# Designing a minibinder for a Helicobacter CoA-binding protein

The target was a CoA-binding domain-containing protein from an unclassified Helicobacter.

Target sequence: MNIKDIVANVKDIAIVGLSPDVSKDSNMVGRFLQNRGFNIIPIYPKKQEILGKMSYPSLSEALNSGESFQIVVVFRKSAAVLDIAKEVLDLQDKNKIKCFWMQLGISNKEAKALLEKAGIVVVEDKCIKLEMEAFGL

Starting minibinder, 63 residues: QPKLKLKKAKDDEDEGFGYSVSFKDFLKEYGKEPSDETFTEYMKLKKKLIAEERAKQAKKKQN

Predicted starting complex, target first:
Amino acid sequence: MNIKDIVANVKDIAIVGLSPDVSKDSNMVGRFLQNRGFNIIPIYPKKQEILGKMSYPSLSEALNSGESFQIVVVFRKSAAVLDIAKEVLDLQDKNKIKCFWMQLGISNKEAKALLEKAGIVVVEDKCIKLEMEAFGL
Amino acid sequence: QPKLKLKKAKDDEDEGFGYSVSFKDFLKEYGKEPSDETFTEYMKLKKKLIAEERAKQAKKKQN
């Protein structure tokens, strides 16, 4: 399954590092996705309302609260990505995660290798907004 | 000529690979209004800047 098909056919996206600051890239990308009809689940250390949604401190907490997501978009420094990838792998049997998307400037080869072994599509160093616009979505 | 450039990222900025740049700085530097279109322009420029920085870093390691 290619990334264009995945993005075209999912409804729920968790965004790790989704800042409450409306001027940050993560907030602007999150707003774009929300305006395109996606359900955005903000993952952020402090519990607060972001893009009109209550945030969770982790992907695990979001899942345990009844959320569901098929794409995990990451706005975290490359060194932090491996721990997030390992958390995703712990969740795989409990959620239908299809894609792990490292945003522009973010890359982690160890995380990619682990996730791909689990059958998760991995994108590195790409802005999901730019890619969707290029796909015609 | 406008010259948006990458800045060293603080630990709490979460911009990836150790550098950052902002949409606000892009708008100011290029005299543009915030919009979906100008954000796309900004992200395309940011992508180019990141690629240039990586190429520069790779060249230094070869020398």
């Amino acid at each position: 399954m290619n990334i264009k098909d995945i993005v075209a056919n999912v409804k729920d996206i968790a965004i790790v590092g989704l800042s409450p600051d409306v001027s940050k890239d993560s907030n602007m990308v999150g707003r774009f996705l929300q305006n395109r009809g996606f359900n955005i689940i903000p993952i952020y250390p402090k519990k607060q309302e972001i893009l009109g949604k209550m945030s969770y401190p982790s992907l695990s907490e979001a899942l345990n609260s009844g959320e569901s997501f098929q794409i995990v978009v990451v706005f975290r420094k490359s060194a932090a990505v491996l721990d997030i990838a390992k958390e995703v792998l712990d969740l795989q049997d409990k959620n239908k995660i299809k894609c792990f998307w490292m945003q522009l400037g973010i890359s982690n080869k160890e995380a990619k290798a682990l996730l791909e072994k689990a059958g998760i599509v991995v994108v590195e160093d790409k802005c999901i907004k730019l890619e969707m616009e290029a796909f015609g979505l | 000529q406008p010259k948006l450039k990458l800045k060293k990222a603080k630990d709490d900025e979460d911009e990836g690979f150790g550098y950052s740049v902002s949409f606000k700085d892009f708008l100011k530097e290029y005299g543009k209004e915030p919009s979906d279109e100008t954000f796309t322009e900004y992200m395309k420029l940011k992508k180019k800047l990141i690629a240039e920085e990586r190429a520069k870093q790779a060249k230094k390691k070869q020398n």

All structures and effects on binding described here were computed by a prediction model, not measured in a laboratory.

Trial 1. With F17P and F23S, predicted binding came out weaker than for the starting design. Proline kept the loop's contact with target G105, while serine in the first helix still met target M28 and added a hydrogen bond to the backbone of target S23. However, binder I50 and R54 both lost contact with target G105. A smaller surface against the methionine or a stiffer loop could have been responsible.

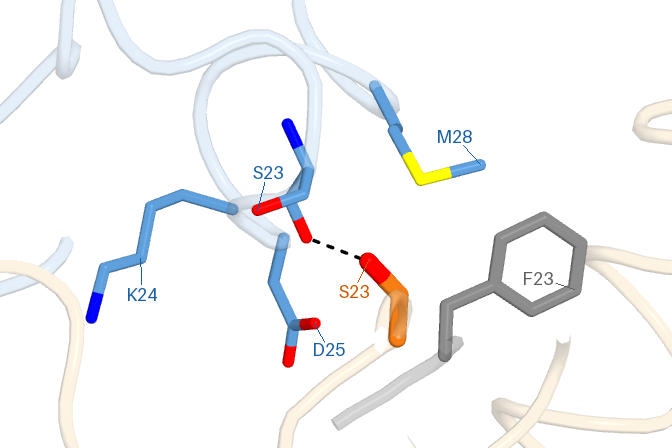
F23S near target S23, D25 and M28, with the old side chain in gray, the new one in orange and target residues in blue. The close-ups each come from a single predicted structure, whose polar contacts are dashed; the text counts only contacts that most of the models share.

Trial 2. Next came D14Q and T40L, and the predicted verdict was a loss. Binder loop residue D14 had rested on target F75, which glutamine only grazed. In the second helix, leucine traded threonine's hydrogen bonds to target K129 and E133 for packing against L130 and E133, and binder D36 lost its salt bridge to target K129. A greasy side chain may have suited this charged patch poorly. The starting design stayed in place.

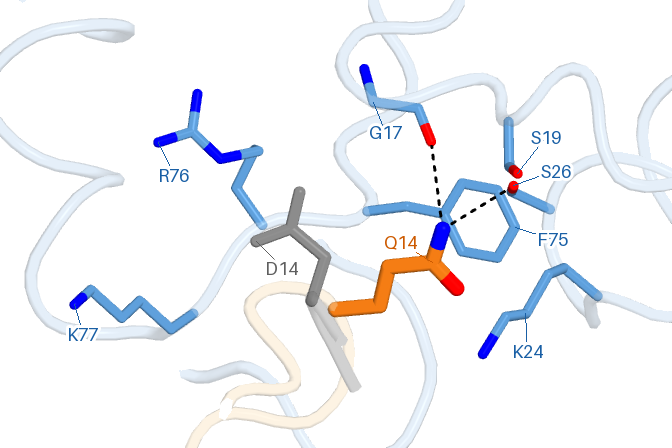
D14Q among target residues including G17, F75, R76 and K77.

Trial 3. The pair S20T and P34M outperformed the starting design in the prediction. Binder loop position 20 had no consistent contact with the target before or after. At loop position 34, where proline had also lacked one, the longer, flexible methionine reached target S23 and M28, and binder K24 joined it against target S23. This added packing plausibly helped, although binder I50 and R54 let go of target G105. Both replacements entered the working design.

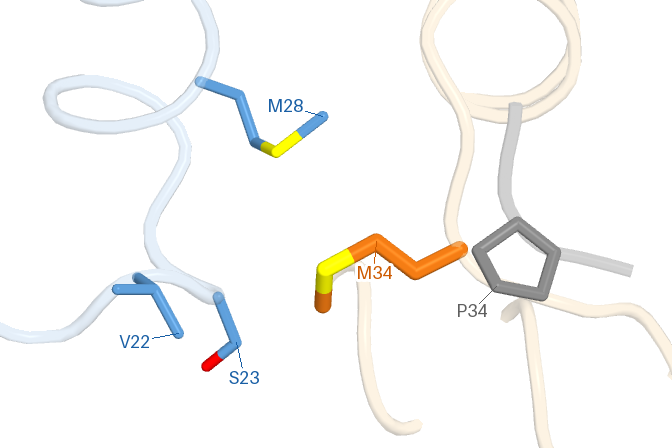
P34M beside target V22, S23 and M28.

Trial 4. The model suggested that S35T and T40S left affinity where it was. Binder position 35 only brushed target M28 with either side chain. Serine at 40 kept the hydrogen bonds to target K129 and E133, which made sense for a residue that shares threonine's hydroxyl and lacks only its methyl group. Neither replacement was kept.

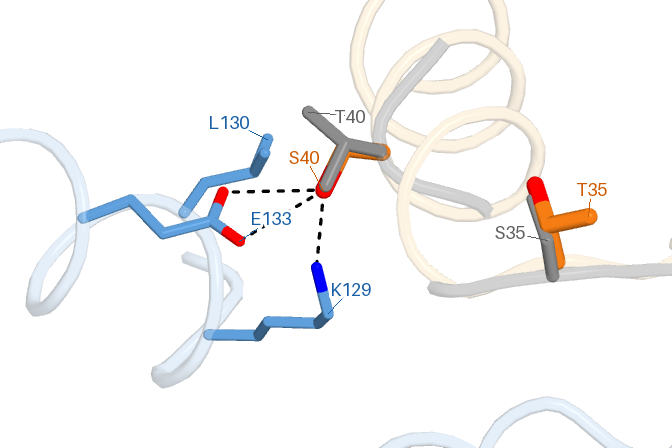
T40S and S35T, shown with target K129, L130 and E133.

Trial 5. With T40S and K61A, computed binding was about equal to that of the working design. Serine again bonded to target K129 and E133, and position 61, near the binder's end, had no lasting contact as lysine or alanine. Binder R54 regained its hydrogen bond to the backbone of target G105 without evident benefit, and the working design stood.

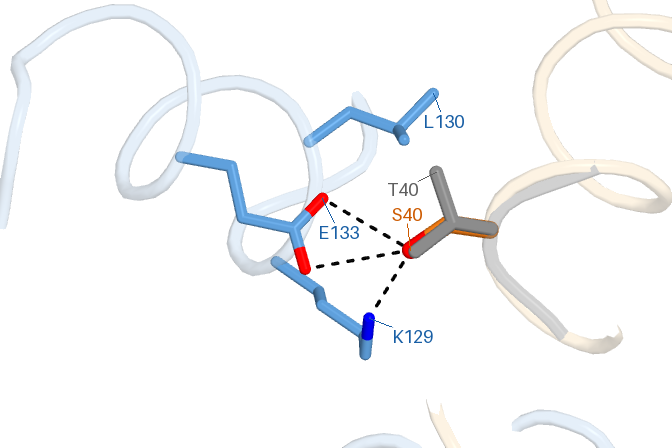
T40S next to target K129, L130 and E133.

Trial 6. For M34W and R54K, the predicted verdict was neutral. Tryptophan lay against target M28 but gave up methionine's contact with target S23, so the extra bulk seemed to offer little. Lysine preserved the positive charge and the salt bridge to target D125, while binder I50 returned to target G105. The pair was not carried forward.

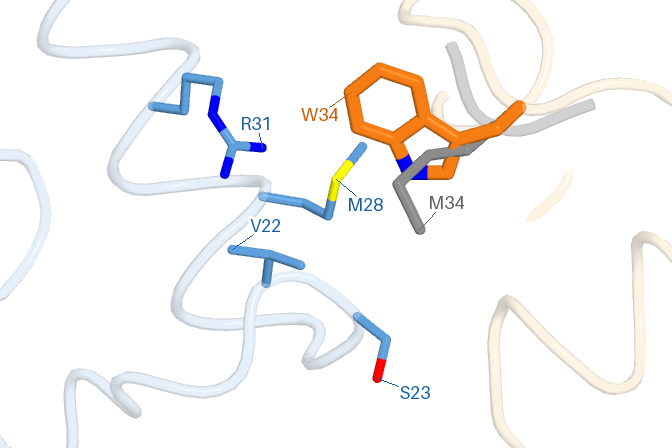
M34W with target V22, S23, M28 and R31.

Trial 7. A variant carrying F39Q and R54H was predicted to underperform the working design. Binder F39, in the second helix, had spread its ring across target D25, M28, V29 and K129, whereas polar glutamine reached only M28. Histidine lost the salt bridge to target D125, and binder M34 came away from target S23 and M28. Losing the ring's broad nonpolar surface was a likely cause, though neither replacement was tried alone.

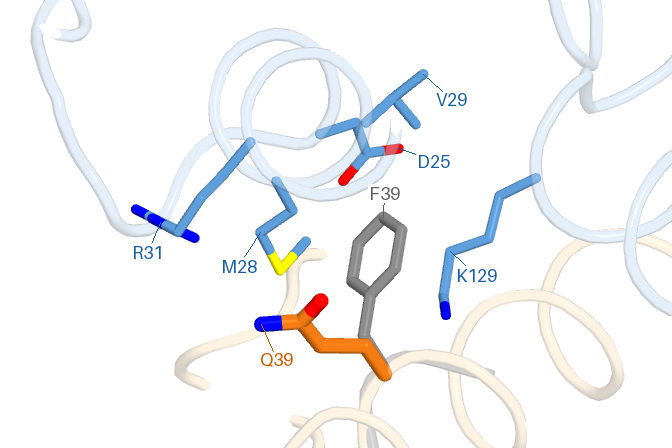
F39Q facing target D25, M28, V29, R31 and K129.

Trial 8. According to the model, F23Y and K47R left affinity about the same. Tyrosine covered target M28 as phenylalanine had, and arginine lay along target L104 as lysine had. Each replacement preserved the feature that probably did the packing, an aromatic ring in one case and a hydrocarbon stalk in the other. Neither was adopted.

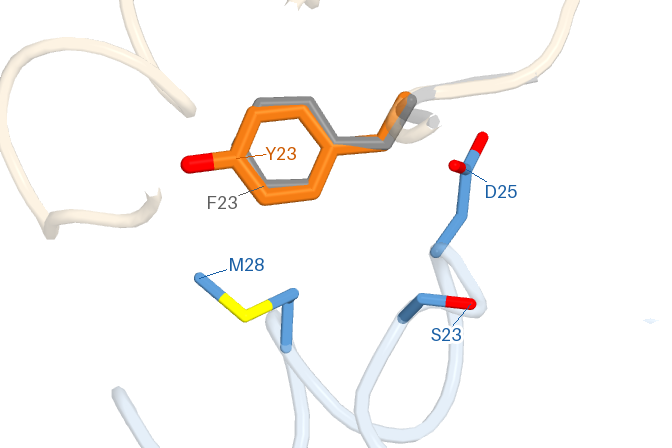
F23Y alongside target S23, D25 and M28.

Trial 9. With F17L and I50L, predicted binding came out stronger than for the working design. Leucine at 50 sat against target L104 just as isoleucine had, and leucine at 17 actually gave up the contact with target G105. The new contacts came from binder E15, which settled onto target G105 and formed a backbone-to-backbone hydrogen bond with target S78. The benefit may therefore have been indirect, through a better-seated loop. Both replacements joined the working design.

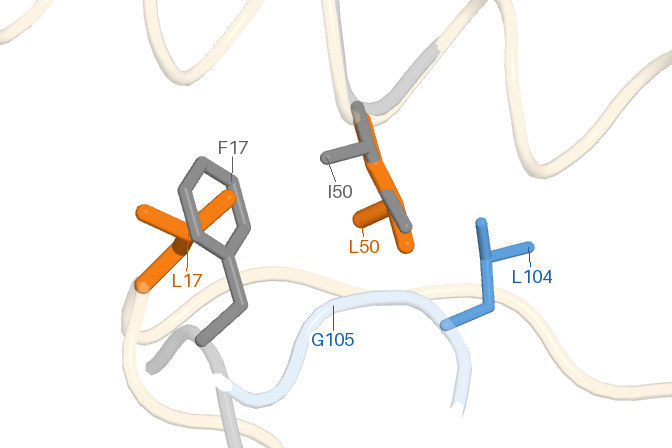
I50L and F17L, shown with target L104 and G105.

Trial 10. E15R and D36Y were tried together, and the computed verdict was a loss. Arginine removed a negative charge near target D25 and kept the backbone bonds to target S78, but no longer leaned on G105. Tyrosine spread over target M28, R31, F32, N35 and K129 at the price of aspartate's salt bridge to K129. Wider contact and less charge repulsion apparently did not make up for what was lost.

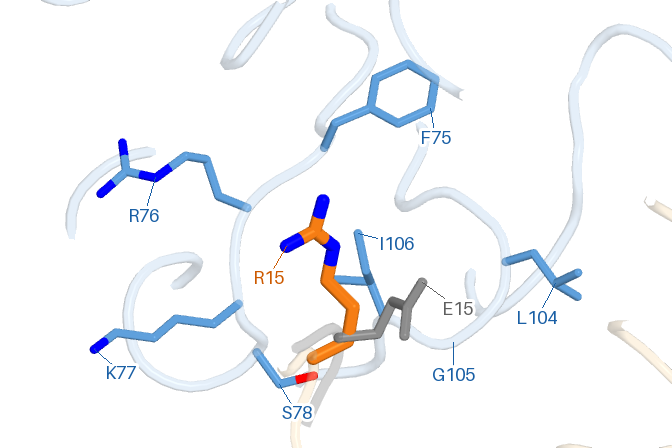
E15R near target residues including K77, S78, G105 and I106.

Trial 11. The combination of F23G and K46S fell far below the working design in predicted binding. Glycine left almost nothing against target M28, and serine in the second helix lost lysine's salt bridge to target D25 and most of its contact with L104. The binder shifted on the target, and its E15 lost hold of target S78 and G105. Either shortened side chain, or both, may have been an anchor.

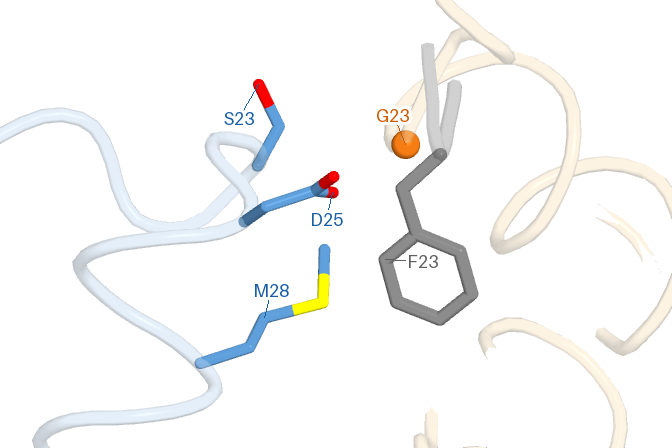
F23G opposite target S23, D25 and M28.

Trial 12. The model indicated that T38S and T40S left affinity essentially unchanged. Binder position 38 made no regular contact with the target in either form, and serine at 40 once more kept the hydrogen bonds to target K129 and E133. The hydroxyl again appeared sufficient, and the working design stayed as it was.

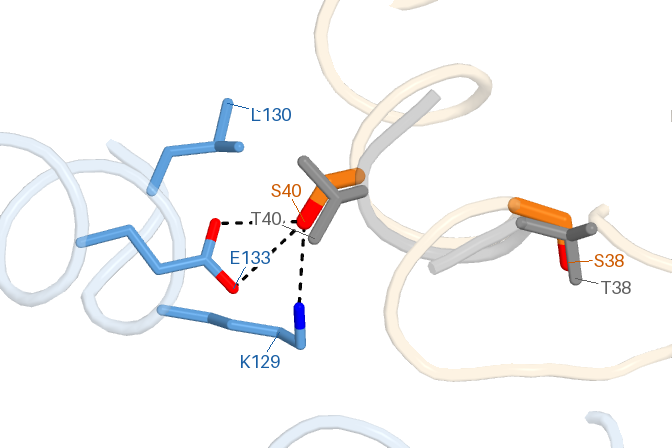
T40S and T38S, with target K129, L130 and E133.

Trial 13. With F39I and T40V, modelled binding was weaker than for the working design. Isoleucine held on to target M28 and K129 but missed D25 and V29. Valine, close to threonine in shape but without its hydroxyl, lost the hydrogen bonds to target K129 and E133. Binder M34 also left target S23 and M28, as it had in the F39Q variant, hinting that the phenylalanine ring helped organize the packing around it.

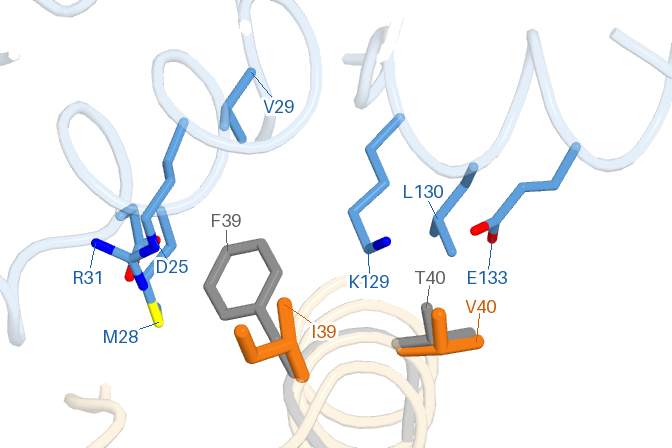
F39I and T40V among target residues including D25, M28, V29, K129 and E133.

Trial 14. For E15Y and F39K, the predicted verdict was a large loss. The model could not place this variant reliably, so there were no trustworthy new contacts to explain it. One plausible problem was that lysine put a positive charge where phenylalanine had met the target's nonpolar M28 and V29 and its positive K129. Tyrosine might also have disturbed the binder loop beside target G105 and I106.

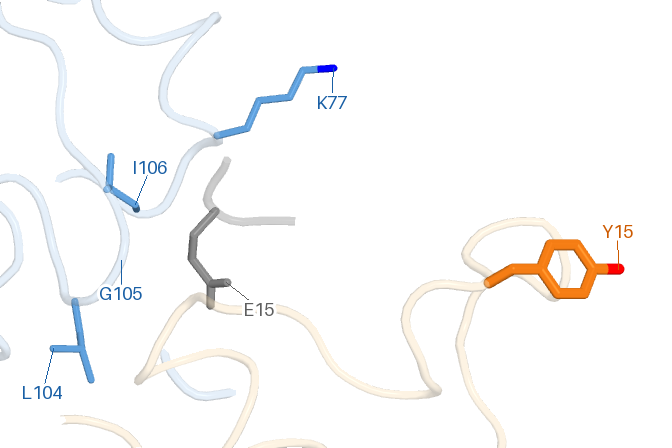
E15Y, with the variant laid onto the earlier design's pose, near target K77, L104, G105 and I106.

Trial 15. The pair F23L and K46H underperformed the working design by a wide margin in the prediction. Again the binder's placement was uncertain, leaving only the old contacts as a guide. Leucine removed the aromatic ring from target M28, and histidine, shorter than lysine and mostly uncharged, was unlikely to sustain the salt bridge to target D25. As in trial 11, the two positions changed together, so their effects could not be separated.

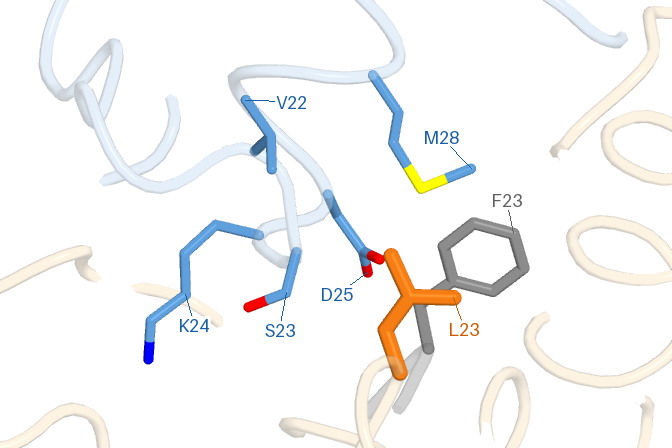
F23L with target V22, S23, K24, D25 and M28.

Trial 16. The model suggested that E13Y and R54T left affinity lower than before. Tyrosine exchanged glutamate's salt bridge to target K24 for contacts with target G17, Y44, P45 and R76, while threonine lost arginine's link to target D125. The binder loop rearranged: its D11 and D12 engaged target K24 and K77, respectively, but its E15 released target S78 and I106. The new arrangement may have been worth less than the old one.

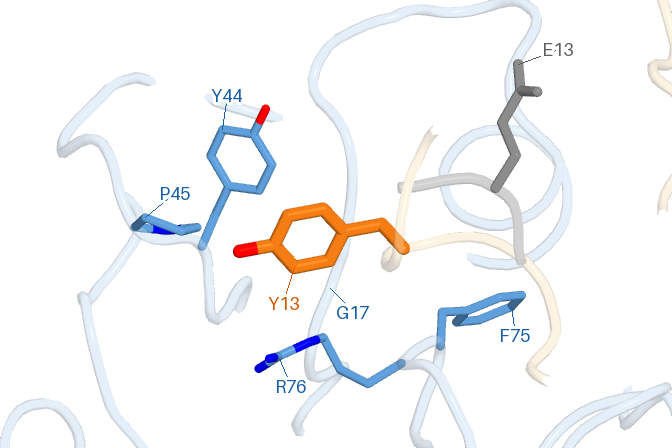
E13Y, with the old binder laid onto the new pose, near target G17, Y44, P45, F75 and R76.

Trial 17. With T20G and R54K, binding was predicted to be weaker than for the working design. Binder position 20 still had no stable target contact, and lysine only skimmed target D125, arginine's salt-bridge partner. Binder E15 lost its backbone bonds to target S78. Since R54K had been tolerated earlier, a loop loosened by glycine was a reasonable suspect.

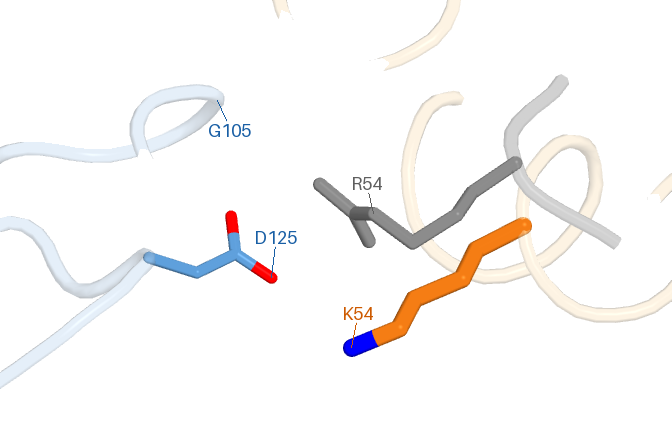
R54K beside target G105 and D125.

Trial 18. M34F and R54K came next, with a neutral verdict from the model. Phenylalanine took over methionine's contacts with target S23 and M28, suggesting that this spot accepted various large nonpolar side chains. Lysine lost the salt bridge to target D125 and only brushed target S107, and binder D36 lost its backbone hydrogen bond to target K129, all with no clear net cost. The pair was set aside.

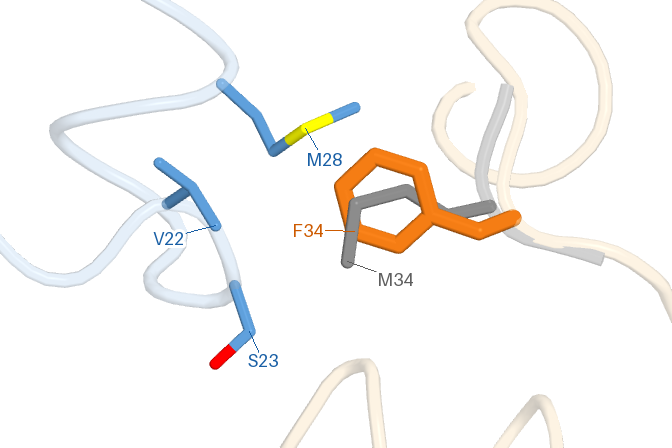
M34F next to target V22, S23 and M28.

Trial 19. The variant with E13D and R54K matched the working design in predicted binding. Aspartate, though shorter than glutamate, kept the salt bridge to target K24. Lysine again left target D125 for a glancing contact with S107, further evidence that the salt bridge at binder position 54 was dispensable. Neither replacement was retained.

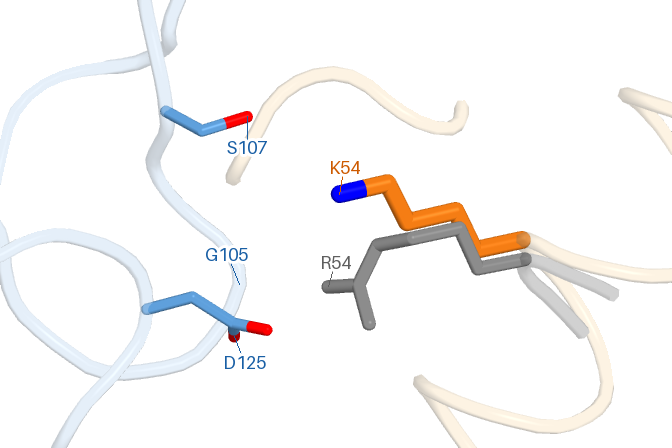
R54K with target G105, S107 and D125.

The best design overall was the one from trial 9, carrying F17L, S20T, P34M and I50L. It was predicted to bind far better than the starting design, and its interface was modelled with confidence.

Final sequence: QPKLKLKKAKDDEDEGLGYTVSFKDFLKEYGKEMSDETFTEYMKLKKKLLAEERAKQAKKKQN

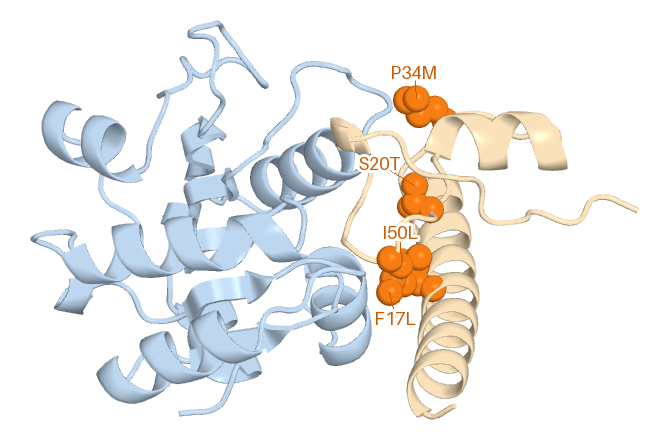
The whole final complex, with the target in pale blue, the binder in pale orange and the side chains that differ from the start as orange spheres.

The predictions favored a binder whose second helix combined nonpolar packing with well-placed polar groups. That meant phenylalanine at 39 against target M28 and V29, a small hydroxyl side chain at 40 for target K129 and E133, aspartate at 36 for target K129, and lysine at 46 for target D25. Binder Y42 and M43, which were never varied, met target D25 and the patch around L104 and L130, respectively, while binder K47 and L50 also covered target L104. Position 54 accepted arginine or lysine.

Outside that helix, the model favored an aromatic ring at binder position 23 and a large nonpolar residue at 34, both on target M28. It also favored an acidic residue at 13 for target K24, and a loop that held the backbone of binder E15 against target S78. Because replacements came in pairs, the cautions remained inferences: avoid a polar, charged or smaller residue at 39, a purely nonpolar one at 40, shrinking 23 and 46 together, glycine at 20, and bulky residues that gain surface by giving up established polar contacts.